# Tuning an antibody against glutaredoxin-3

The starting design is an antibody Fv, a pair of heavy-chain and light-chain variable domains, modelled against bacterial glutaredoxin-3. Every structure and outcome here is predicted, and none comes from a binding experiment.

Target: MARDVTVYTTSTCPHCSHVKEFLSQKGVRFKEFNVADDERARDEMVRKTGRMAVPTIIVDGHVVVGFNRSELEKLLMQ

Starting design: VH: QVQLVQSGAEVAKPGTSVKLSCKASGYDFTGYSIQWVKQRPGQGLEWIGTIYPLFNWTGYAQKFQGKATLTADKSSKTVYMHLSSLASEDSAVYYCARESIEGPYGLDYWGQGTSVTVSS VL: DIVMTQSHLSMSTSLGDPVSITCKASQDIGNLLAWYQQKPGQSPRRLIYSASSRAIGVPDRFTGSGAGTDFTFTISSVQAEDLAVYYCQQTLRLPLTFGGGTKLEIK

The predicted pose of the binder on its target:
Amino acid sequence: MARDVTVYTTSTCPHCSHVKEFLSQKGVRFKEFNVADDERARDEMVRKTGRMAVPTIIVDGHVVVGFNRSELEKLLMQ
Amino acid sequence: QVQLVQSGAEVAKPGTSVKLSCKASGYDFTGYSIQWVKQRPGQGLEWIGTIYPLFNWTGYAQKFQGKATLTADKSSKTVYMHLSSLASEDSAVYYCARESIEGPYGLDYWGQGTSVTVSS
Amino acid sequence: DIVMTQSHLSMSTSLGDPVSITCKASQDIGNLLAWYQQKPGQSPRRLIYSASSRAIGVPDRFTGSGAGTDFTFTISSVQAEDLAVYYCQQTLRLPLTFGGGTKLEIK
Repeated sequence: MARDVTVYTTSTCPHCSHVKEFLSQKGVRFKEFNVADDERARDEMVRKTGRMAVPTIIVDGHVVVGFNRSELEKLLMQ
Repeated sequence: QVQLVQSGAEVAKPGTSVKLSCKASGYDFTGYSIQWVKQRPGQGLEWIGTIYPLFNWTGYAQKFQGKATLTADKSSKTVYMHLSSLASEDSAVYYCARESIEGPYGLDYWGQGTSVTVSS
Repeated sequence: DIVMTQSHLSMSTSLGDPVSITCKASQDIGNLLAWYQQKPGQSPRRLIYSASSRAIGVPDRFTGSGAGTDFTFTISSVQAEDLAVYYCQQTLRLPLTFGGGTKLEIK
């Protein structure tokens, strides 16, 4: 069953790199949007999450603001 | 060392406007948002809004929509807050403070505050 | 908007005693809560972020706990310099609302 995972990042964000590494190690495919370069992705992130912060992860519609490993693990086990 | 230095106290008449400034130094200006917080005498902290210089983006609490306008000048590393149509309830101390774009960790450095007094 | 409630406007304590200050969120905010200290005539200072992480330079006597909607800030042994107003703030989503503050006093 494919997961719907989106990650909002910037190019120079260490926590963003850690999230992507974590998802890759779990074998989770994801879409990535760079919110420094993509105004539509920025607006979409704020509309969906209510927050302008990176990294922000959406797993099947559930929002995780910042790299919260335990919350991501919980969501990915469902 | 990180500093946020705010402009001096303001005394203004009702119905006029003021423009407050917050000059940042000692860090990568575009790596942080600058947020503004109101505190009336003897009262608590009230969140006004935020500006993200990297994204050229602003967000406001609904109460302050149309009251406060945030702008930034990257070359001088300064954020401005314009307060319009001043009334007695706008008399307060206004703080600027920063938050890293890399997480939702709260306001780690604060300016010294600017007192605004609205009197007839 | 997420409403943050600190049920006590003030609390009296004795030097050396523990004290706990509570903060309740109107919605589940996970662990995205910060605590600030504001001494008379000063700007606020962040003490705790992510509910329980101590900011750099903050003494060990300051701790935070909780998740979801119920949060607690504790000073294990109150010292004279701890007399201040303490605020919680949710950091989940805009507007980033504060609690009403709790003033710590010595009786």

Residues are numbered sequentially along each chain. The antibody sits over the target's loop from G50 to V54. Heavy-chain E99 forms a salt bridge with target R51, while Y52, F55 and W57 of CDR-H2 gather around target M52. CDR-H3 makes backbone hydrogen bonds with target V54 and reaches H15 and V65. On the light chain, CDR-L3 meets target G50 and R51.

Each mutant is built on, and compared with, the best design so far, called the working design.

## 1. Heavy-chain F55S + P104F

Heavy-chain F55 packs against target T10, V35, A36, R42 and M52, while P104 rests on target V65 and G66. The binder bearing F55S + P104F is predicted to underperform the working design.

Serine only grazes the old patch, F104 lies against target R51, A53 and V65, and hydrogen bonds from heavy-chain Y52 and G103 disappear. Lost nonpolar packing is a plausible cost, though either substitution could be responsible.

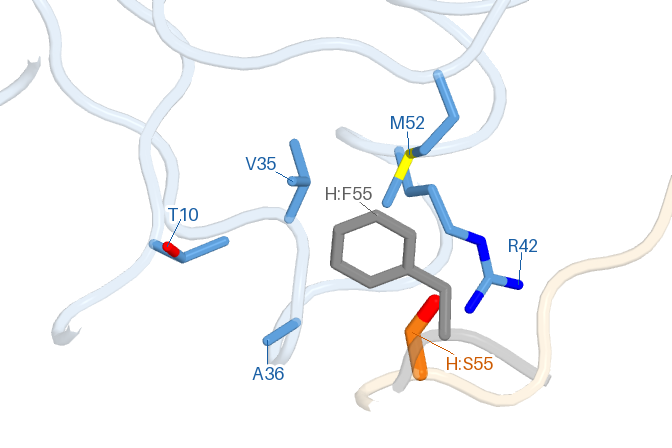
Heavy-chain F55S beside target T10, V35, A36, R42 and M52, with the old side chain gray, the new one orange and target residues blue. Throughout, dashed lines are the polar contacts of just the one model drawn; only those that persist from model to model count as bonds in the text.

## 2. Heavy-chain E99D + light-chain R93L

Heavy-chain E99 pairs with target R51, and light-chain R93 leans on target G50. Predicted binding worsens sharply with these substitutions.

The mutant has no reliable pose. Aspartate keeps the charge but may be too short to reach R51, while leucine removes a positive charge beside the same loop. Their effects cannot be separated.

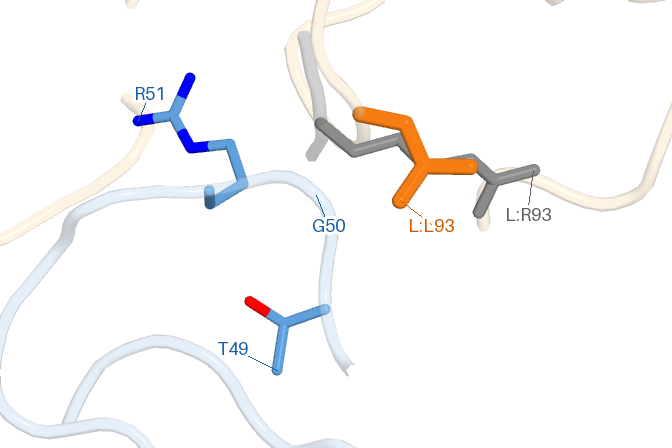
Light-chain R93L near target T49, G50 and R51.

## 3. Light-chain T91S

Light-chain T91 hydrogen-bonds to target R51 through its own backbone. With T91S applied, binding is expected to be maintained.

Serine makes the same bond, which probably explains why threonine's methyl group is dispensable. With no gain, the working design keeps threonine.

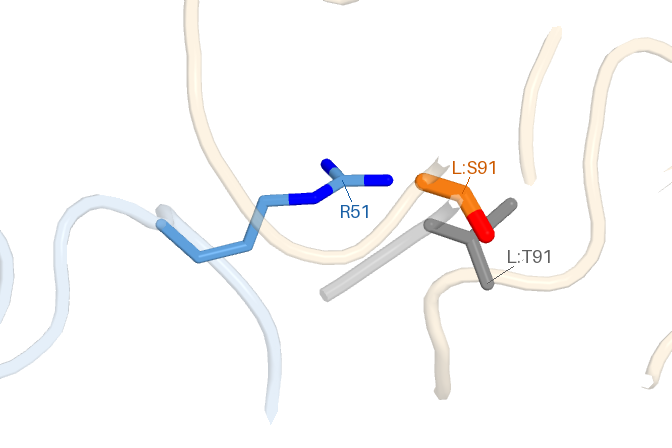
Light-chain T91S next to target R51.

## 4. Heavy-chain Y52K + W57F

Heavy-chain Y52 hydrogen-bonds to target R51 and the M52 backbone and packs on M52, while W57 covers target V46 and M52. The predicted effect of this pair is to reduce binding greatly.

No trustworthy pose emerges. Lysine may repel R51, and together the substitutions strip away much of the aromatic surface around M52.

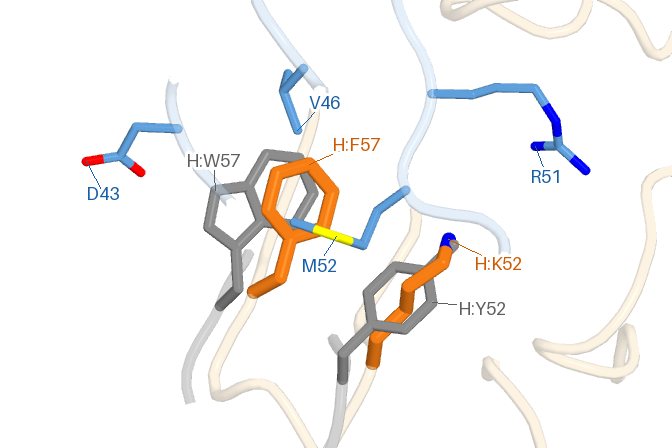
Heavy-chain Y52K + W57F with target D43, V46, R51 and M52.

## 5. Heavy-chain F55H + E99Q

Heavy-chain F55 covers the patch beside target M52, and E99 supplies the countercharge to target R51. The F55H + E99Q mutant is predicted to bind far worse.

Its position on the target is uncertain. Glutamine has glutamate's length but cannot form a salt bridge, and histidine is more polar than phenylalanine. Either change could hurt.

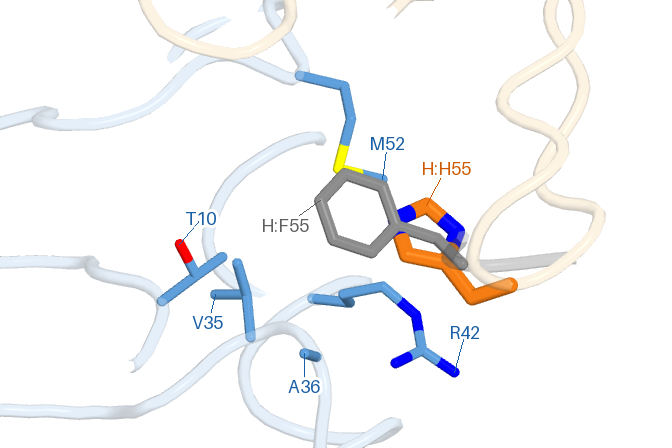
Heavy-chain F55H, laid onto the earlier design's pose, with target T10, V35, A36, R42 and M52.

## 6. Heavy-chain F55K + E102D

Here heavy-chain F55 changes along with E102, which packs against target C13 and P14. The F55K + E102D form grips the target less tightly in the model.

K55 finds a salt bridge with target D43, and D102 hydrogen-bonds to target T10 and T12. These new polar contacts apparently fail to repay the loss of the ring's packing and of light-chain contacts with target G50.

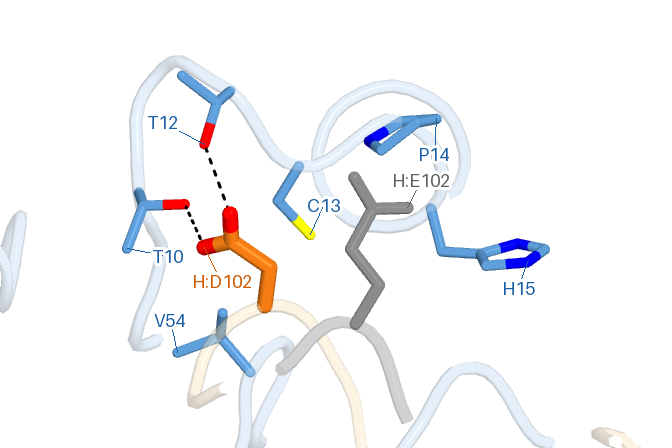
Heavy-chain E102D among target T10, T12, C13, P14, H15 and V54.

## 7. Light-chain G30N + L32E

Light-chain G30 has no steady contact with the target, and L32 just brushes target V65. The binder bearing both substitutions is predicted to perform like the working design.

N30 barely reaches target E71, and E32 finds no lasting partner, so little seems to be traded at this edge. Heavy-chain Y52 loses its bond to target R51, and G103 its bond to V54, without evident cost. Neither substitution is kept.

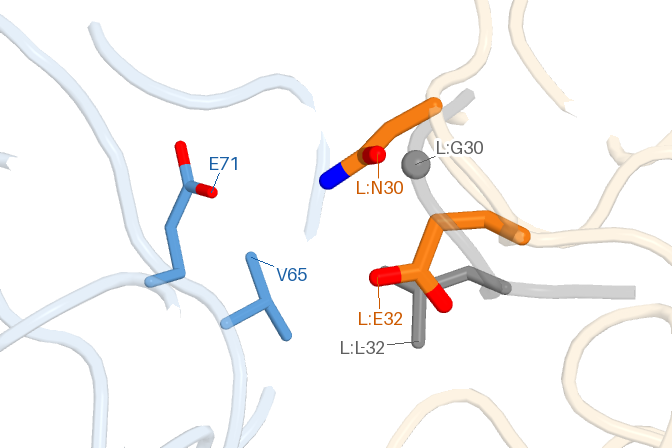
Light-chain G30N + L32E near target V65 and E71.

## 8. Light-chain L92K

Light-chain L92 makes only glancing contact with target R51 and V65. On changing it to lysine, computed binding improves.

Lysine touches those residues just as lightly, so the contacts do not explain the gain. A charged side chain may simply suit a partly exposed position. L92K joins the working design.

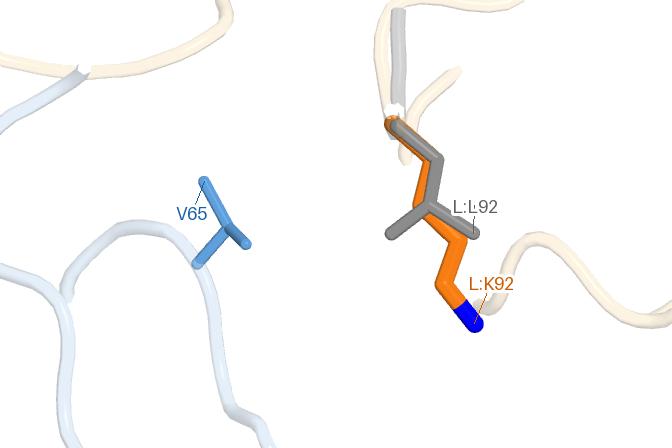
Light-chain L92K beside target V65.

## 9. Heavy-chain G103F

Heavy-chain G103 shares a backbone hydrogen bond with target V54. With G103F applied, predicted binding is about unchanged.

That bond goes, but the new ring packs against target H15, and heavy-chain I101 and P104 settle onto target A53. The added packing may offset the lost bond. Glycine stays.

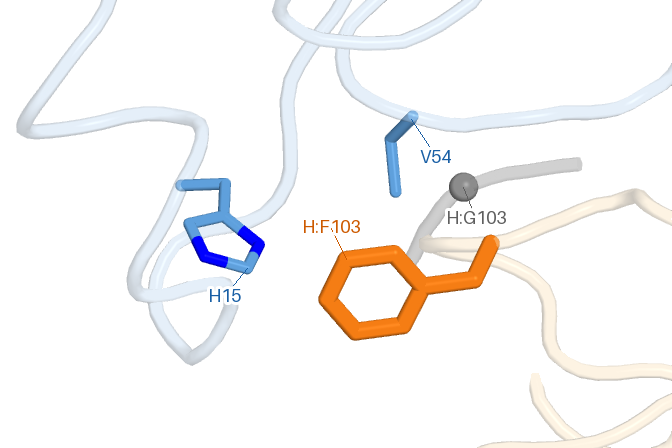
Heavy-chain G103F with target H15 and V54.

## 10. Light-chain K92L + R93S

Light-chain K92 skims target R51 and V65, while R93 packs on target G50. Relative to the working design, this pair is expected to reduce binding.

L92 and S93 make much the same contacts as their predecessors. Undoing the favorable L92K could account for the decline, so the serine's own effect remains unclear.

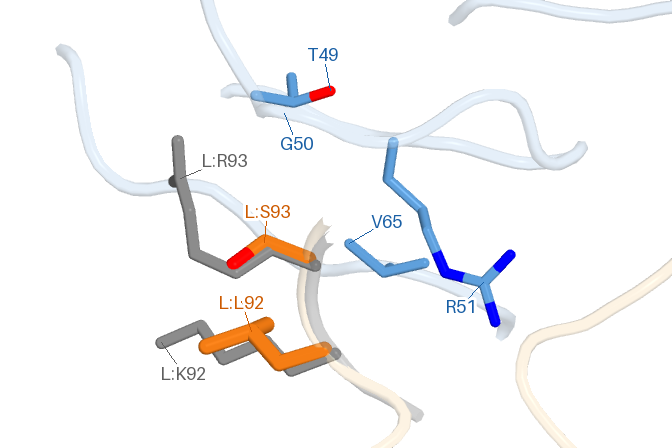
Light-chain K92L + R93S near target T49, G50, R51 and V65.

## 11. Heavy-chain F55A

In the working design, heavy-chain F55 lies against target V35, A36, R42 and M52. The F55A mutant is predicted to bind worse.

Alanine retains only R42. This lone substitution suggests that the ring earns its place by spanning the patch, in keeping with the earlier serine, histidine and lysine mutants.

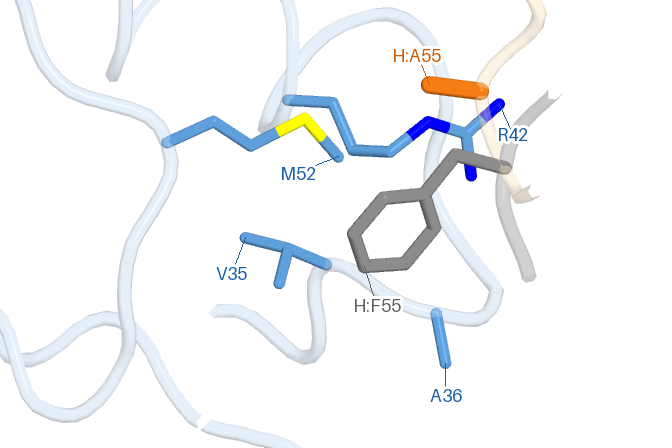
Heavy-chain F55A facing target V35, A36, R42 and M52.

## 12. Heavy-chain T30S + light-chain G30Q

Neither heavy-chain T30 nor light-chain G30 touches the target consistently. The T30S + G30Q form is predicted to grip more tightly.

Light-chain Q30 hydrogen-bonds to the backbone of target V63 and packs on E71, and heavy-chain E102 gains a hydrogen bond to target H15. Heavy-chain S30 still has no steady partner. Glutamine's reach to the strand is the likelier explanation, although it is not tested alone. Both substitutions carry forward.

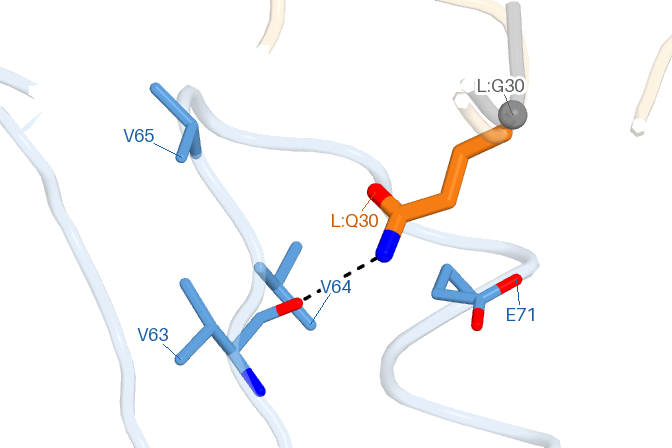
Light-chain G30Q alongside target V63, V64, V65 and E71.

## 13. Light-chain N31K

Light-chain N31 hydrogen-bonds to target N68 in the current model. The binder bearing N31K is expected to underperform the working design.

Lysine makes no stable contact, and heavy-chain E102 loses a bond to the backbone of target H15. A short amide, able to donate and accept hydrogen bonds, probably fits beside N68 better than a long, charged chain.

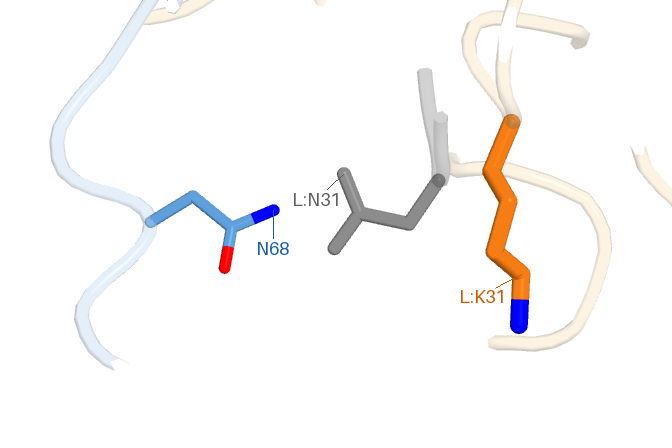
Light-chain N31K near target N68.

## 14. Heavy-chain I101L + light-chain K92R

Heavy-chain I101 bonds backbone to backbone with target V54, and light-chain K92 only skims target R51 and V65. With this pair, modelled binding improves.

L101 keeps the backbone bond and adds packing on target M52, perhaps because leucine branches farther from the main chain. R92 packs on target V65 and hydrogen-bonds to the backbone of target T49, which light-chain R93 now also bonds to. Either substitution could drive the gain, and both enter the working design.

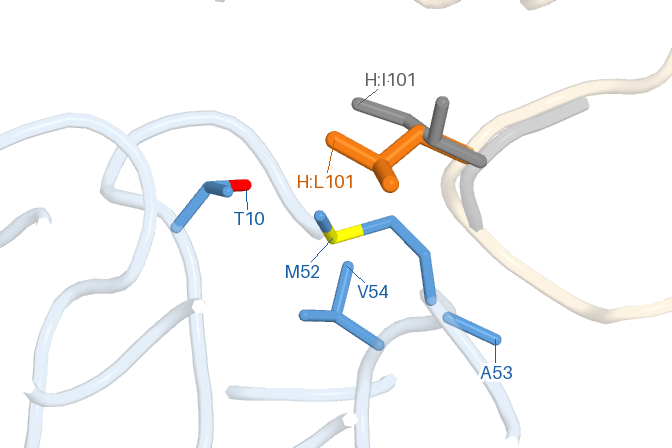
Heavy-chain I101L with target T10, M52, A53 and V54.

## 15. Heavy-chain Y52F + light-chain L32I

Heavy-chain Y52 combines packing on target M52 with hydrogen bonds to R51 and the M52 backbone. Light-chain L32 now packs on target V65. With Y52F + L32I applied, predicted binding stays about level.

F52 keeps the packing without the hydrogen bonds, and I32 barely reaches V65. The ring at position 52 therefore seems to matter more than its hydroxyl. The working design is unchanged.

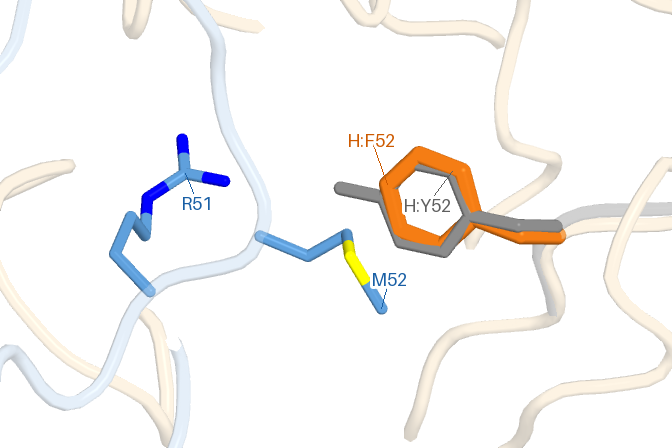
Heavy-chain Y52F beside target R51 and M52.

## 16. Heavy-chain L101M + light-chain Q30L

Heavy-chain L101 packs on target M52 and bonds to V54, while light-chain Q30 bonds to the backbone of target V63. These substitutions are predicted to reduce binding substantially.

M101 holds the backbone bond but loses M52, and L30, whose side chain cannot hydrogen-bond, loses steady contact. Heavy-chain Y105 also gives up a hydrogen bond to target H15. Losses on both chains may add up.

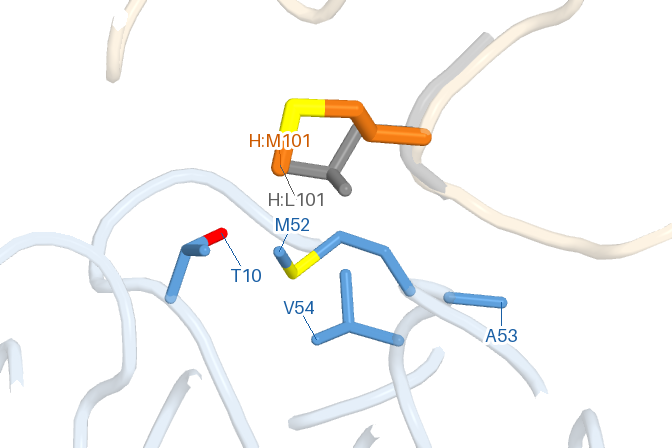
Heavy-chain L101M with target T10, M52, A53 and V54.

## 17. Heavy-chain E99P

Heavy-chain E99 still forms its salt bridge with target R51. The E99P mutant is predicted to bind much worse.

The model cannot place it with confidence. Proline removes the charge and may also distort CDR-H3. Together with the aspartate and glutamine mutants, which each carried another substitution, this suggests that R51 needs both the charge and the reach of glutamate.

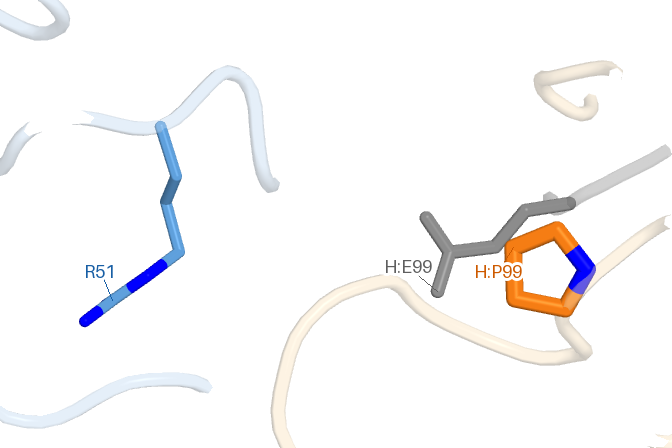
Heavy-chain E99P opposite target R51.

## 18. Heavy-chain P104Y

Heavy-chain P104 nestles against target R51, A53 and V65. The P104Y form is expected to grip far less tightly.

Tyrosine touches the same residues, but heavy-chain L101 loses target M52, E102 loses C13, and Y52 loses its bond to R51. A bulky ring in place of rigid proline may unsettle the loop, a reading that also fits the earlier mutant containing P104F.

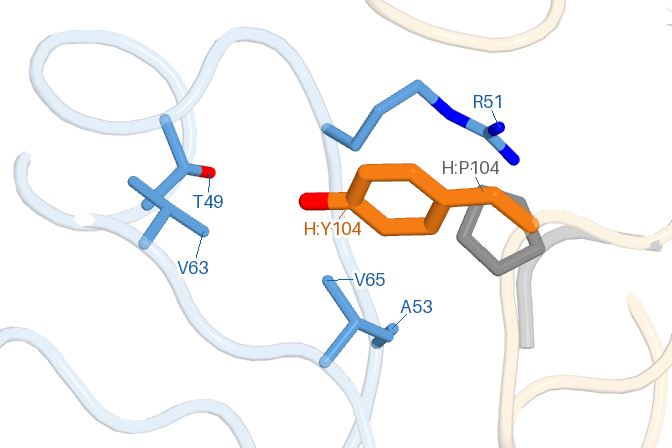
Heavy-chain P104Y with target T49, R51, A53, V63 and V65, the old binder laid onto the new pose.

## What this target wants

The best design overall is mutant 14, which differs from the start by heavy-chain T30S + I101L and light-chain G30Q + L92R. It is predicted to bind far better than the starting design, with a confidently modelled interface.

Final design: VH: QVQLVQSGAEVAKPGTSVKLSCKASGYDFSGYSIQWVKQRPGQGLEWIGTIYPLFNWTGYAQKFQGKATLTADKSSKTVYMHLSSLASEDSAVYYCARESLEGPYGLDYWGQGTSVTVSS VL: DIVMTQSHLSMSTSLGDPVSITCKASQDIQNLLAWYQQKPGQSPRRLIYSASSRAIGVPDRFTGSGAGTDFTFTISSVQAEDLAVYYCQQTRRLPLTFGGGTKLEIK

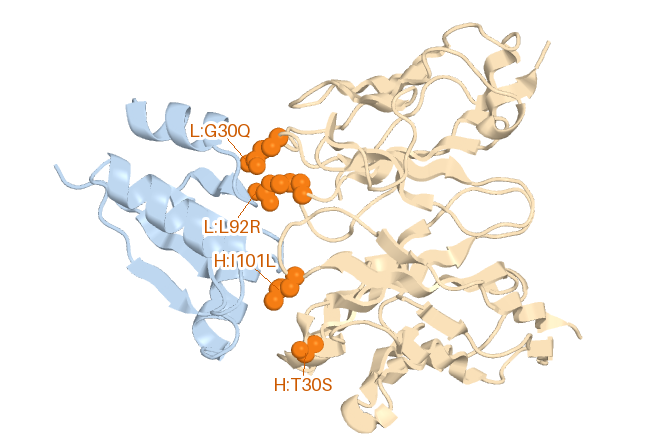
The final complex, with the target pale blue, the binder pale orange and side chains that differ from the start shown as orange spheres.

The predictions favor a binder centered on target R51 and M52. R51 is best met by glutamate at heavy-chain 99. M52 and its neighbors suit aromatic rings at heavy-chain 52, 55 and 57, with the hydroxyl at 52 apparently optional. In CDR-H3, the preferred arrangement has leucine at 101, packing on M52 and keeping the backbone bond to target V54, and compact proline at 104.

The light chain appears to add binding through polar side chains that reach the target's backbone: glutamine at 30 for V63 and arginine at 92 for T49. Lysine also beats leucine at 92, and asparagine beats lysine at 31. Light-chain 32 and 91 and heavy-chain 103 tolerate the changes tried, without predicted gain.

The predictions argue against replacing heavy-chain E99, putting small or polar residues at 55, thinning the aromatic cover around target M52, or placing a large ring at heavy-chain 104. They also disfavor the combination of heavy-chain L101M and light-chain Q30L, which gives up packing on target M52 and the bond to V63.